Side-chain substitutions in a nanobody directed at the phosphocarrier protein HPr

The target is HPr, the phosphocarrier protein of the phosphotransferase system, from Spirochaetaceae.

Target sequence: MREKTITLTNPKGIHARPSAMILKTAENYQSSIQLIKEGEVADAGDIMAILSLGAMHGDEITIRADGPDEDAAIEHLLEVFARRFDDD

Starting nanobody, numbered sequentially along the chain: EVQLVESGGGLVQPGGSLRLSCAASGFTDDYDIASWVRQAPGKGLEWVSYIFEDFDIKNYADSVKGRFTISRDNSKNTLYLQMNSLRAEDTASYYCARQGEYSPSGFVWGQGTLVTVSS

Here is the predicted structure of the unmutated complex.
């Protein structure tokens, strides 16, 4: 199991498009992937759970991956967050 | 102003079918998630289905898989829920809810349409 905590930098937070990008990125991996904010846990395969986190610019999010490809999953998701979901 | 108006609810016998519609106005986003949510009498809200067509995503609650189909017609800005093989436990108020890339934060909700499945 791997965990990594980041601070959201995209101005609009995790709304409809970022949540879908997280889901689509996670689908490439065998590992179980979760997003955690202030103790609230969302499965990365569940867009409604992701949106329910209410994650906004400046919030801390922990990315948790558990499985055979957990390292690759974490690195890919960190890159997606760092690019602010390829949003202008 | 974004507005959602549901229609198509009514009284239907078990095993019957209904098609719900949700007409949207004021949505101009290219990326939006659109969904159906229901609330049975005296119960909490349950997400029934959602569609995010730009990412080729559809999902259904286990309780409706194989019986309900979500779709949308972008030329009419309308969301549909085809409900087949209806059961008494499907009795609920059905709401559509949508969230887009550039719309106000959170979901916009309609006022709901009542579906009653009874003999």
């Amino acid at each position: 199991m791997r965990e990594k905590t980041i601070t959201l930098t995209n101005p609009k937070g995790i709304h409809a498009r970022p949540s879908a990008m997280i889901l689509k990125t996670a689908e490439n991996y065998q590992s179980s992937i979760q997003l955690i904010k202030e103790g609230e846990v969302a499965d990365a395969g569940d867009i409604m759970a992701i949106l329910s986190l209410g994650a906004m610019h400046g919030d801390e999010i922990t990315i948790r991956a558990d499985g055979p490809d957990e390292d690759a999953a974490i690195e890919h998701l960190l890159e997606v967050f760092a690019r602010r979901f390829d949003d202008d | 102003e974004v507005q959602l108006v549901e229609s198509g609810g009514g009284l239907v016998q078990p095993g019957g079918s209904l098609r719900l519609s949700c007409a949207a106005s004021g949505f101009t986003d290219d990326y939006d998630i659109a969904s159906w949510v229901r609330q049975a009498p005296g119960k909490g809200l349950e997400w029934v289905s959602y569609i995010f067509e730009d990412f080729d995503i559809k999902n259904y609650a286990d309780s409706v898989k194989g019986r309900f189909t979500i779709s949308r017609d972008n030329s009419k800005n309308t969301l549909y829920l085809q409900m087949n093989s209806l059961r008494a436990e499907d009795t609920a108020s059905y709401y559509c809810a949508r969230q887009g890339e550039y719309s106000p934060s959170g979901f916009v909700w309609g006022q709901g349409t009542l579906v009653t499945v009874s003999s």

All structures and effects on binding described here come from computational prediction, and none from measurement.

The first trial makes the substitution I57V in CDR2. As long as it is included, the binder is predicted to fall far short of the parent sequence, here the starting design. Ile57 rests against Leu23, Lys24 and Ile47 of the target, whereas the valine variant cannot be placed with confidence. Valine is one carbon smaller and may not reach across this patch, although the uncertain structure leaves that open. Ile57 is kept.

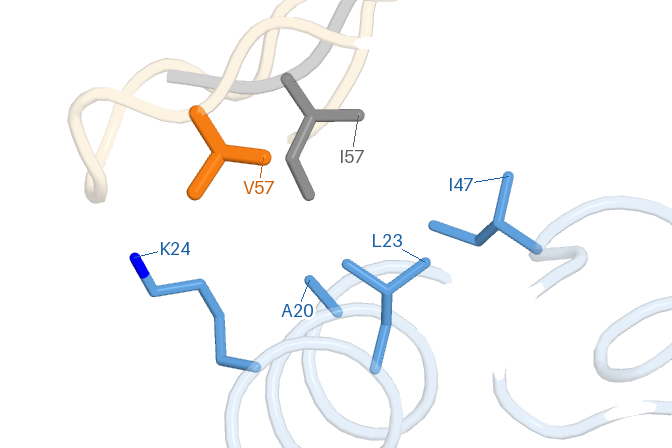
I57V near target residues Ala20, Leu23, Lys24 and Ile47, with the old side chain in gray, the new one in orange and the target's residues in blue. Throughout, dashed lines are the polar contacts of just the one model drawn; the text goes by what most predictions agree on, which may be fewer bonds.

The second trial introduces I33L in CDR1. Its predicted binding places it above the parent sequence. Ile33 contacts the target's Ala16, Ile47, Met48 and Leu51, and leucine retains all but Leu51. Elsewhere, the binder's Tyr31 leaves target Arg17, and its Ile57 leaves target Ile47. Leucine branches farther from the backbone and may sit more comfortably on this nonpolar surface, but the contacts themselves do not explain the gain. I33L enters the parent sequence.

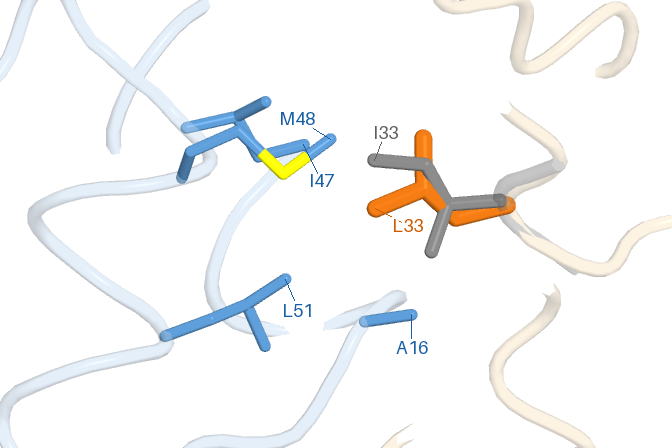
I33L with target residues Ala16, Ile47, Met48 and Leu51.

The third trial turns to CDR3 with Q99R. Under this substitution, predicted affinity for the target drops sharply. Gln99 lies against the target's His15 and Ala16 and forms a hydrogen bond to the Ala16 backbone. Arginine gives up these interactions and contacts only Leu51, while the binder's Leu33 loses target Ile47. A long, charged side chain seems ill suited to replace a neutral amide beside nonpolar residues. Gln99 stays.

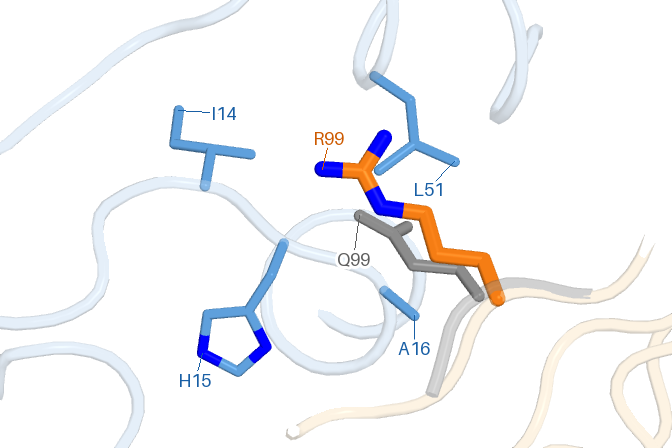
Q99R with target residues Ile14, His15, Ala16 and Leu51.

The fourth trial places D56I in CDR2. With it included, the binder is expected to underperform the parent sequence by a wide margin. Asp56 only grazes the target's Lys24, and the isoleucine variant has no reliable bound arrangement. So slight a contact hardly accounts for the loss. Aspartate may support the turn of the loop, or its charge may complement the lysine at a distance. The substitution is discarded.

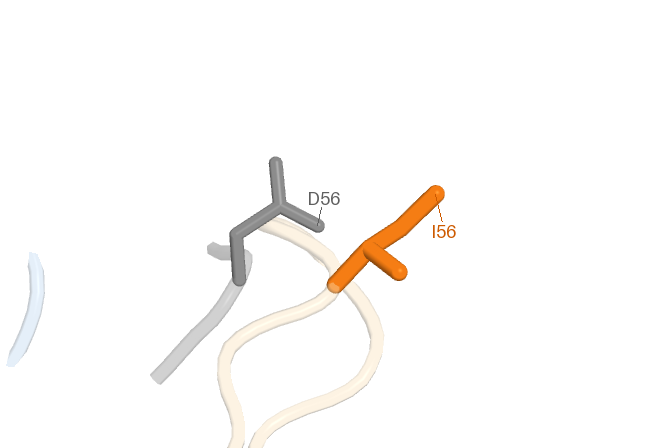
D56I, with no target residue close enough to be drawn.

The fifth trial makes Y31S in CDR1. The prediction ranks it above the parent sequence. Neither tyrosine nor serine holds a persistent contact with the target here, but the binder's Glu101 gains a hydrogen bond to target His15. Any benefit is therefore probably indirect, perhaps because removing a bulky ring lets the neighboring loops settle. Y31S is carried forward alongside I33L.

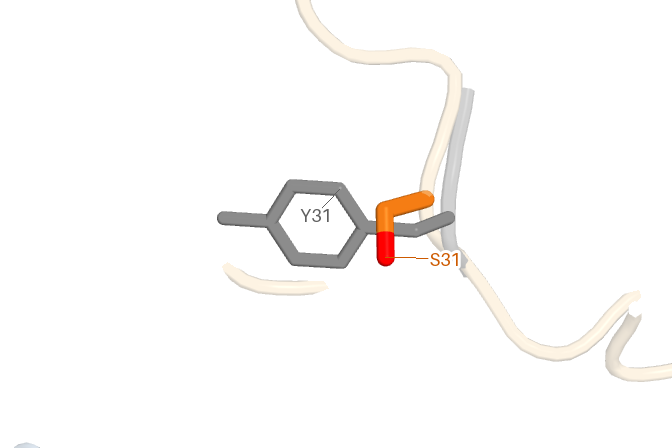
Y31S, with no target residue near enough to be shown.

The sixth trial introduces P104Y in CDR3. Under it, modelled affinity holds roughly steady. Pro104 touches the target's Lys12 and His15, and tyrosine keeps only Lys12. The binder's Glu101 trades its salt bridge with Lys12 for contact with target Arg17 and backbone hydrogen bonds to His15 and Arg17. Meanwhile, binder residues Leu33 and Phe52 lose target Ala16 and Arg17, respectively. The gains and losses appear to cancel, and the parent sequence retains proline.

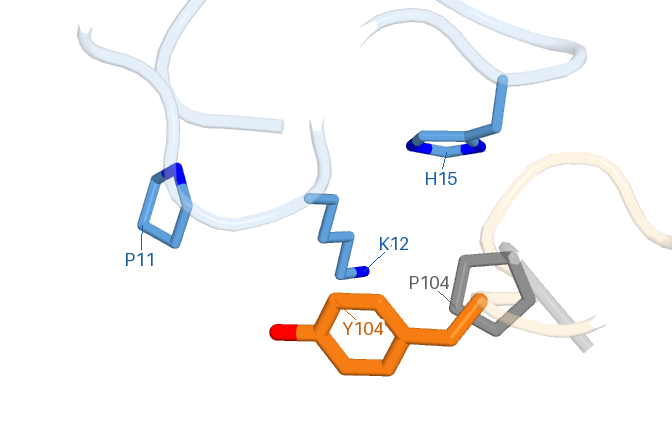
P104Y with target residues Pro11, Lys12 and His15.

The seventh trial makes Q99H. While it is present, the binder is predicted to bind less well than the parent sequence. Histidine lies against the target's His15, Ala16 and Leu51 but lacks glutamine's hydrogen bond to the Ala16 backbone. The binder's Leu33 also loses Ala16, and its Glu101 and Pro104 lose their interactions with His15. Although polar, the rigid ring apparently cannot reproduce the geometry of the amide. Glutamine is retained.

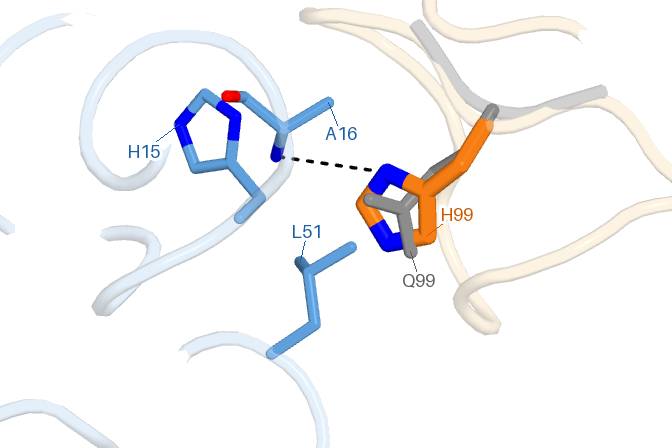
Q99H with target residues His15, Ala16 and Leu51.

The eighth trial combines F52I in CDR2 with S103A in CDR3. Computed binding places the pair above the parent sequence. Phe52 covers the target's Ala16, Arg17 and Ala20, whereas isoleucine contacts Ala20 and Ile47, an aliphatic pair that plausibly suits it. Position 103 has no lasting target contact as either serine or alanine. The binder's Ser31 now reaches target Arg17, while its Leu33 loses Ala16 and Met48 and its Glu101 loses the hydrogen bond to His15. The gain cannot be assigned to either substitution alone, and both join the parent sequence.

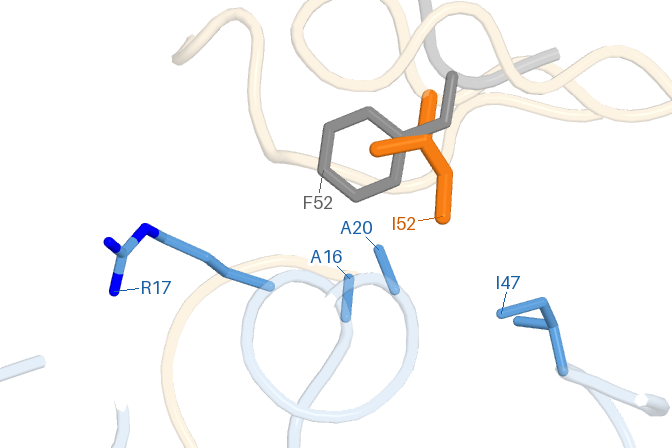
F52I with target residues Ala16, Arg17, Ala20 and Ile47.

The ninth trial pairs I52V with Q99F. Under these substitutions, predicted affinity falls steeply. Valine only brushes the target's Ala20 and Ile47, against which isoleucine packs. Gln99 contacts target Leu51 and bonds to the Ala16 backbone, whereas phenylalanine touches His15, Ala16 and Leu51 without that bond. The binder's Leu33 regains target Met48, and its Ser31 loses Arg17. Both substitutions weaken or remove an interaction, so this trial cannot apportion the loss. Neither is kept.

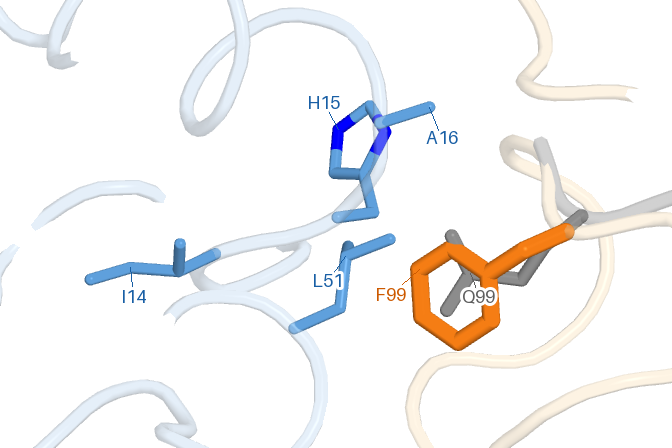
Q99F with target residues Ile14, His15, Ala16 and Leu51.

The tenth trial makes Q99F alone. As long as it is included, the binder is expected to trail the parent sequence badly. The ring contacts the target's Leu51 but has no polar group to offer the Ala16 backbone. The binder's Leu33 gains target Ile47, while its Ser31 and Ile57 lose Arg17 and Ala20, respectively. This substitution suffices for a large loss, probably through both the missing hydrogen bond and the added bulk, and it is set aside.

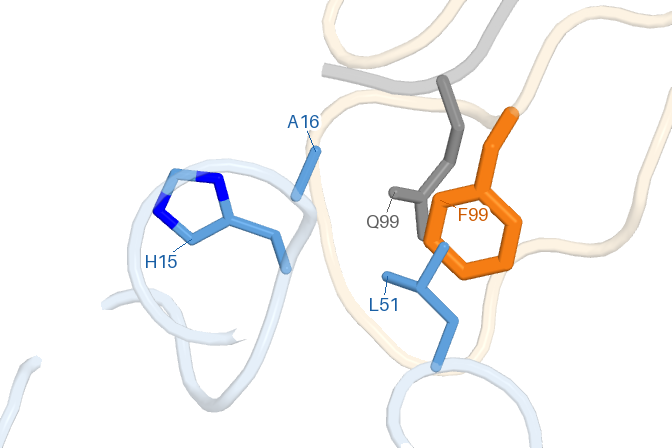
Q99F with target residues His15, Ala16 and Leu51.

The eleventh trial makes I52V alone. The prediction places it below the parent sequence. The shorter side chain again makes only marginal contact with the target's Ala20 and Ile47. The binder's Ile57 picks up Ile47, but its Tyr50 lets go of that residue. Isoleucine's extra carbon thus seems necessary to fill the space between the two target side chains, and Ile52 remains.

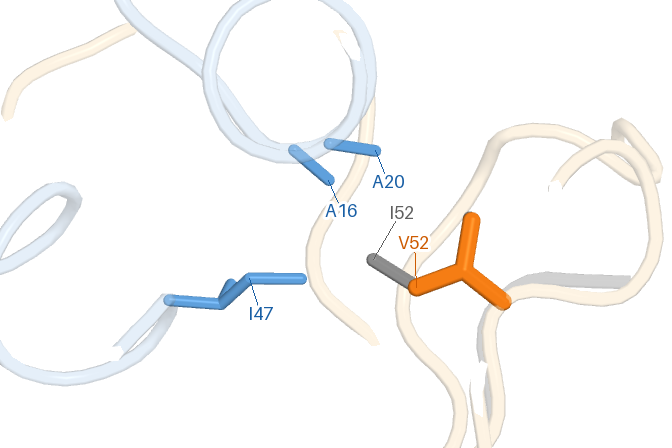
I52V with target residues Ala16, Ala20 and Ile47.

The twelfth trial introduces I52T. Under it, computed affinity goes down greatly. Isoleucine's packing against the target's Ala20 and Ile47 gives way to a complex too uncertain to interpret. Threonine resembles valine in size and shape but carries a hydroxyl group, so the larger loss suggests that polarity beside this nonpolar patch adds to the cost of a short side chain. The parent sequence is unchanged.

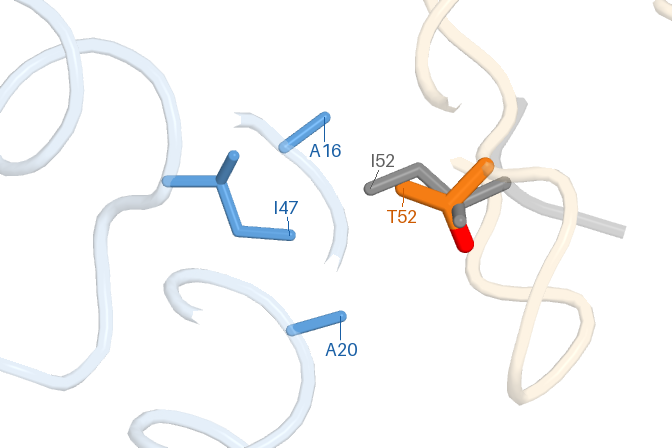
I52T with target residues Ala16, Ala20 and Ile47.

The thirteenth trial combines I52V with P104Y. With both included, the binder is predicted to underperform the parent sequence. Valine again skims the target's Ala20 and Ile47. In this parent sequence Pro104 lies against target Gly54 and Met56, and tyrosine keeps only Met56. The binder's Ile57 gains target Ile47, and its Glu101 gains a backbone hydrogen bond to His15. The outcome resembles that of I52V alone, so tyrosine offers no evident compensation. Neither substitution is adopted.

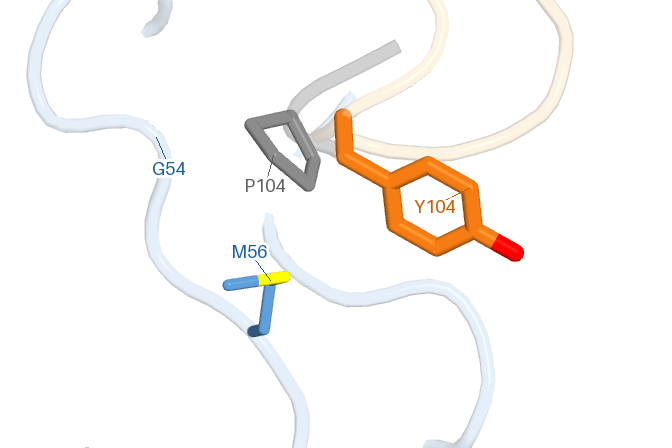
P104Y with target residues Gly54 and Met56.

The fourteenth trial places G100Q in CDR3. Its modelled binding ranks below that of the parent sequence. Gly100 forms a hydrogen bond to the target's His15 through its backbone, whereas glutamine makes no consistent contact at all. Lacking a side chain, glycine may permit a loop conformation or a close approach that glutamine prevents. Gly100 is preserved.

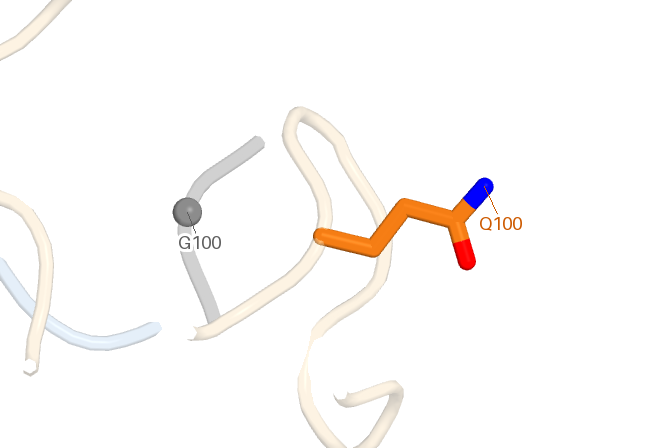
G100Q, with the old binder laid onto the new pose and no target residue close enough to be drawn.

The fifteenth trial joins D29S in CDR1 with I52V. Under this pair, expected affinity declines sharply. Position 29 makes no regular target contact with either side chain. Valine once more loosens the contact with the target's Ala20 and Ile47, while the binder's Ile57 gains Ile47. The loss exceeds that of I52V alone, which suggests that D29S adds a cost in this background, although the contacts do not show why. Both are dropped.

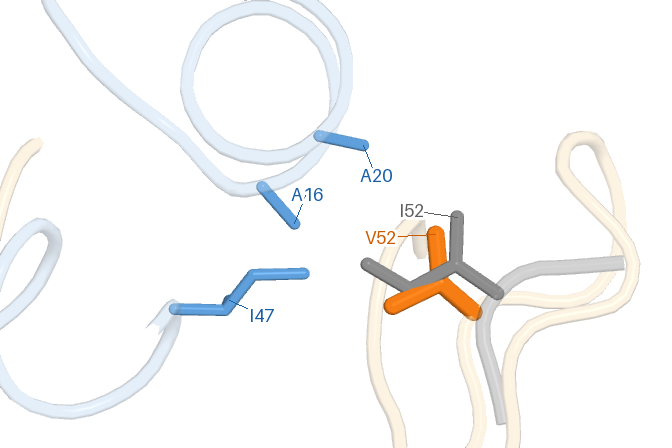
I52V with target residues Ala16, Ala20 and Ile47.

The sixteenth trial makes Q99N. As long as it is included, the binder is predicted to track the parent sequence closely. Asparagine preserves both the hydrogen bond to the backbone of target Ala16 and the contact with Leu51, which the binder's Phe107 now also touches. The amide group therefore seems to matter more than the exact length of the side chain. With no clear gain, Gln99 stays.

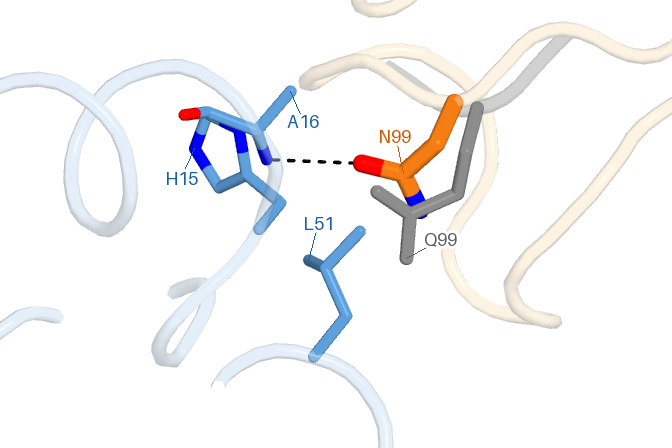
Q99N with target residues His15, Ala16 and Leu51.

The seventeenth trial introduces Q99L. The prediction puts it below the parent sequence. Leucine is close to glutamine in size and maintains the contact with the target's Leu51, but its side chain cannot bond to the Ala16 backbone. Since little bulk is added, the missing hydrogen bond is the likeliest cause. Q99L is not retained.

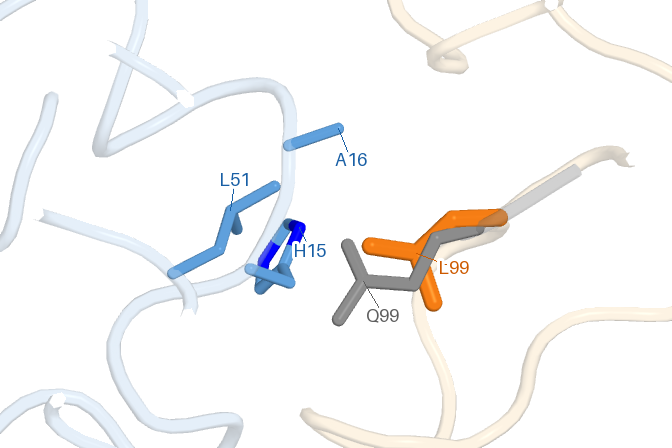
Q99L with target residues His15, Ala16 and Leu51.

The best design overall is the one from the eighth trial, carrying Y31S, I33L, F52I and S103A. It is predicted to bind far better than the starting nanobody, and its interface is modelled with confidence.

Final sequence: EVQLVESGGGLVQPGGSLRLSCAASGFTDDSDLASWVRQAPGKGLEWVSYIIEDFDIKNYADSVKGRFTISRDNSKNTLYLQMNSLRAEDTASYYCARQGEYAPSGFVWGQGTLVTVSS

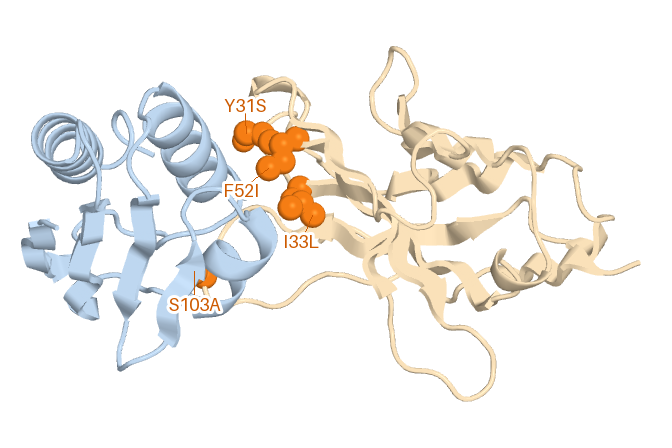
The whole final complex, with the target in pale blue, the binder in pale orange and the side chains that differ from the start as orange spheres.

Against this target, the predictions favor a binder that covers a largely nonpolar helical surface and forms hydrogen bonds to an adjoining segment. CDR2 supplies much of the cover. Isoleucine at position 52 spans the target's Ala20 and Ile47, Ile57 meets Ala20 and Lys24, and Phe55 lies over Arg17, Ala20, Met21 and Lys24. The binder's Trp47, Tyr50 and Phe107 gather around target Met48, with Tyr50 also reaching Ile47, although these three and Phe55 are never varied. In CDR3, the predictions favor glutamine or asparagine at position 99 to bond with the backbone of target Ala16, and glycine at position 100 to bond with His15. Pro104 rests on target Gly54 and Met56, and tyrosine there brings no evident advantage. In CDR1, serine is preferred to tyrosine at position 31, and leucine to isoleucine at position 33.

The predictions disfavor shortening the binder's isoleucines at 52 and 57, introducing a hydroxyl group at 52, replacing the amide at 99 with a charged, aromatic or aliphatic side chain, and placing glutamine at 100. They also favor keeping the binder's Asp56 and, less certainly, Asp29, a reminder that residues with little direct contact can still influence modelled binding.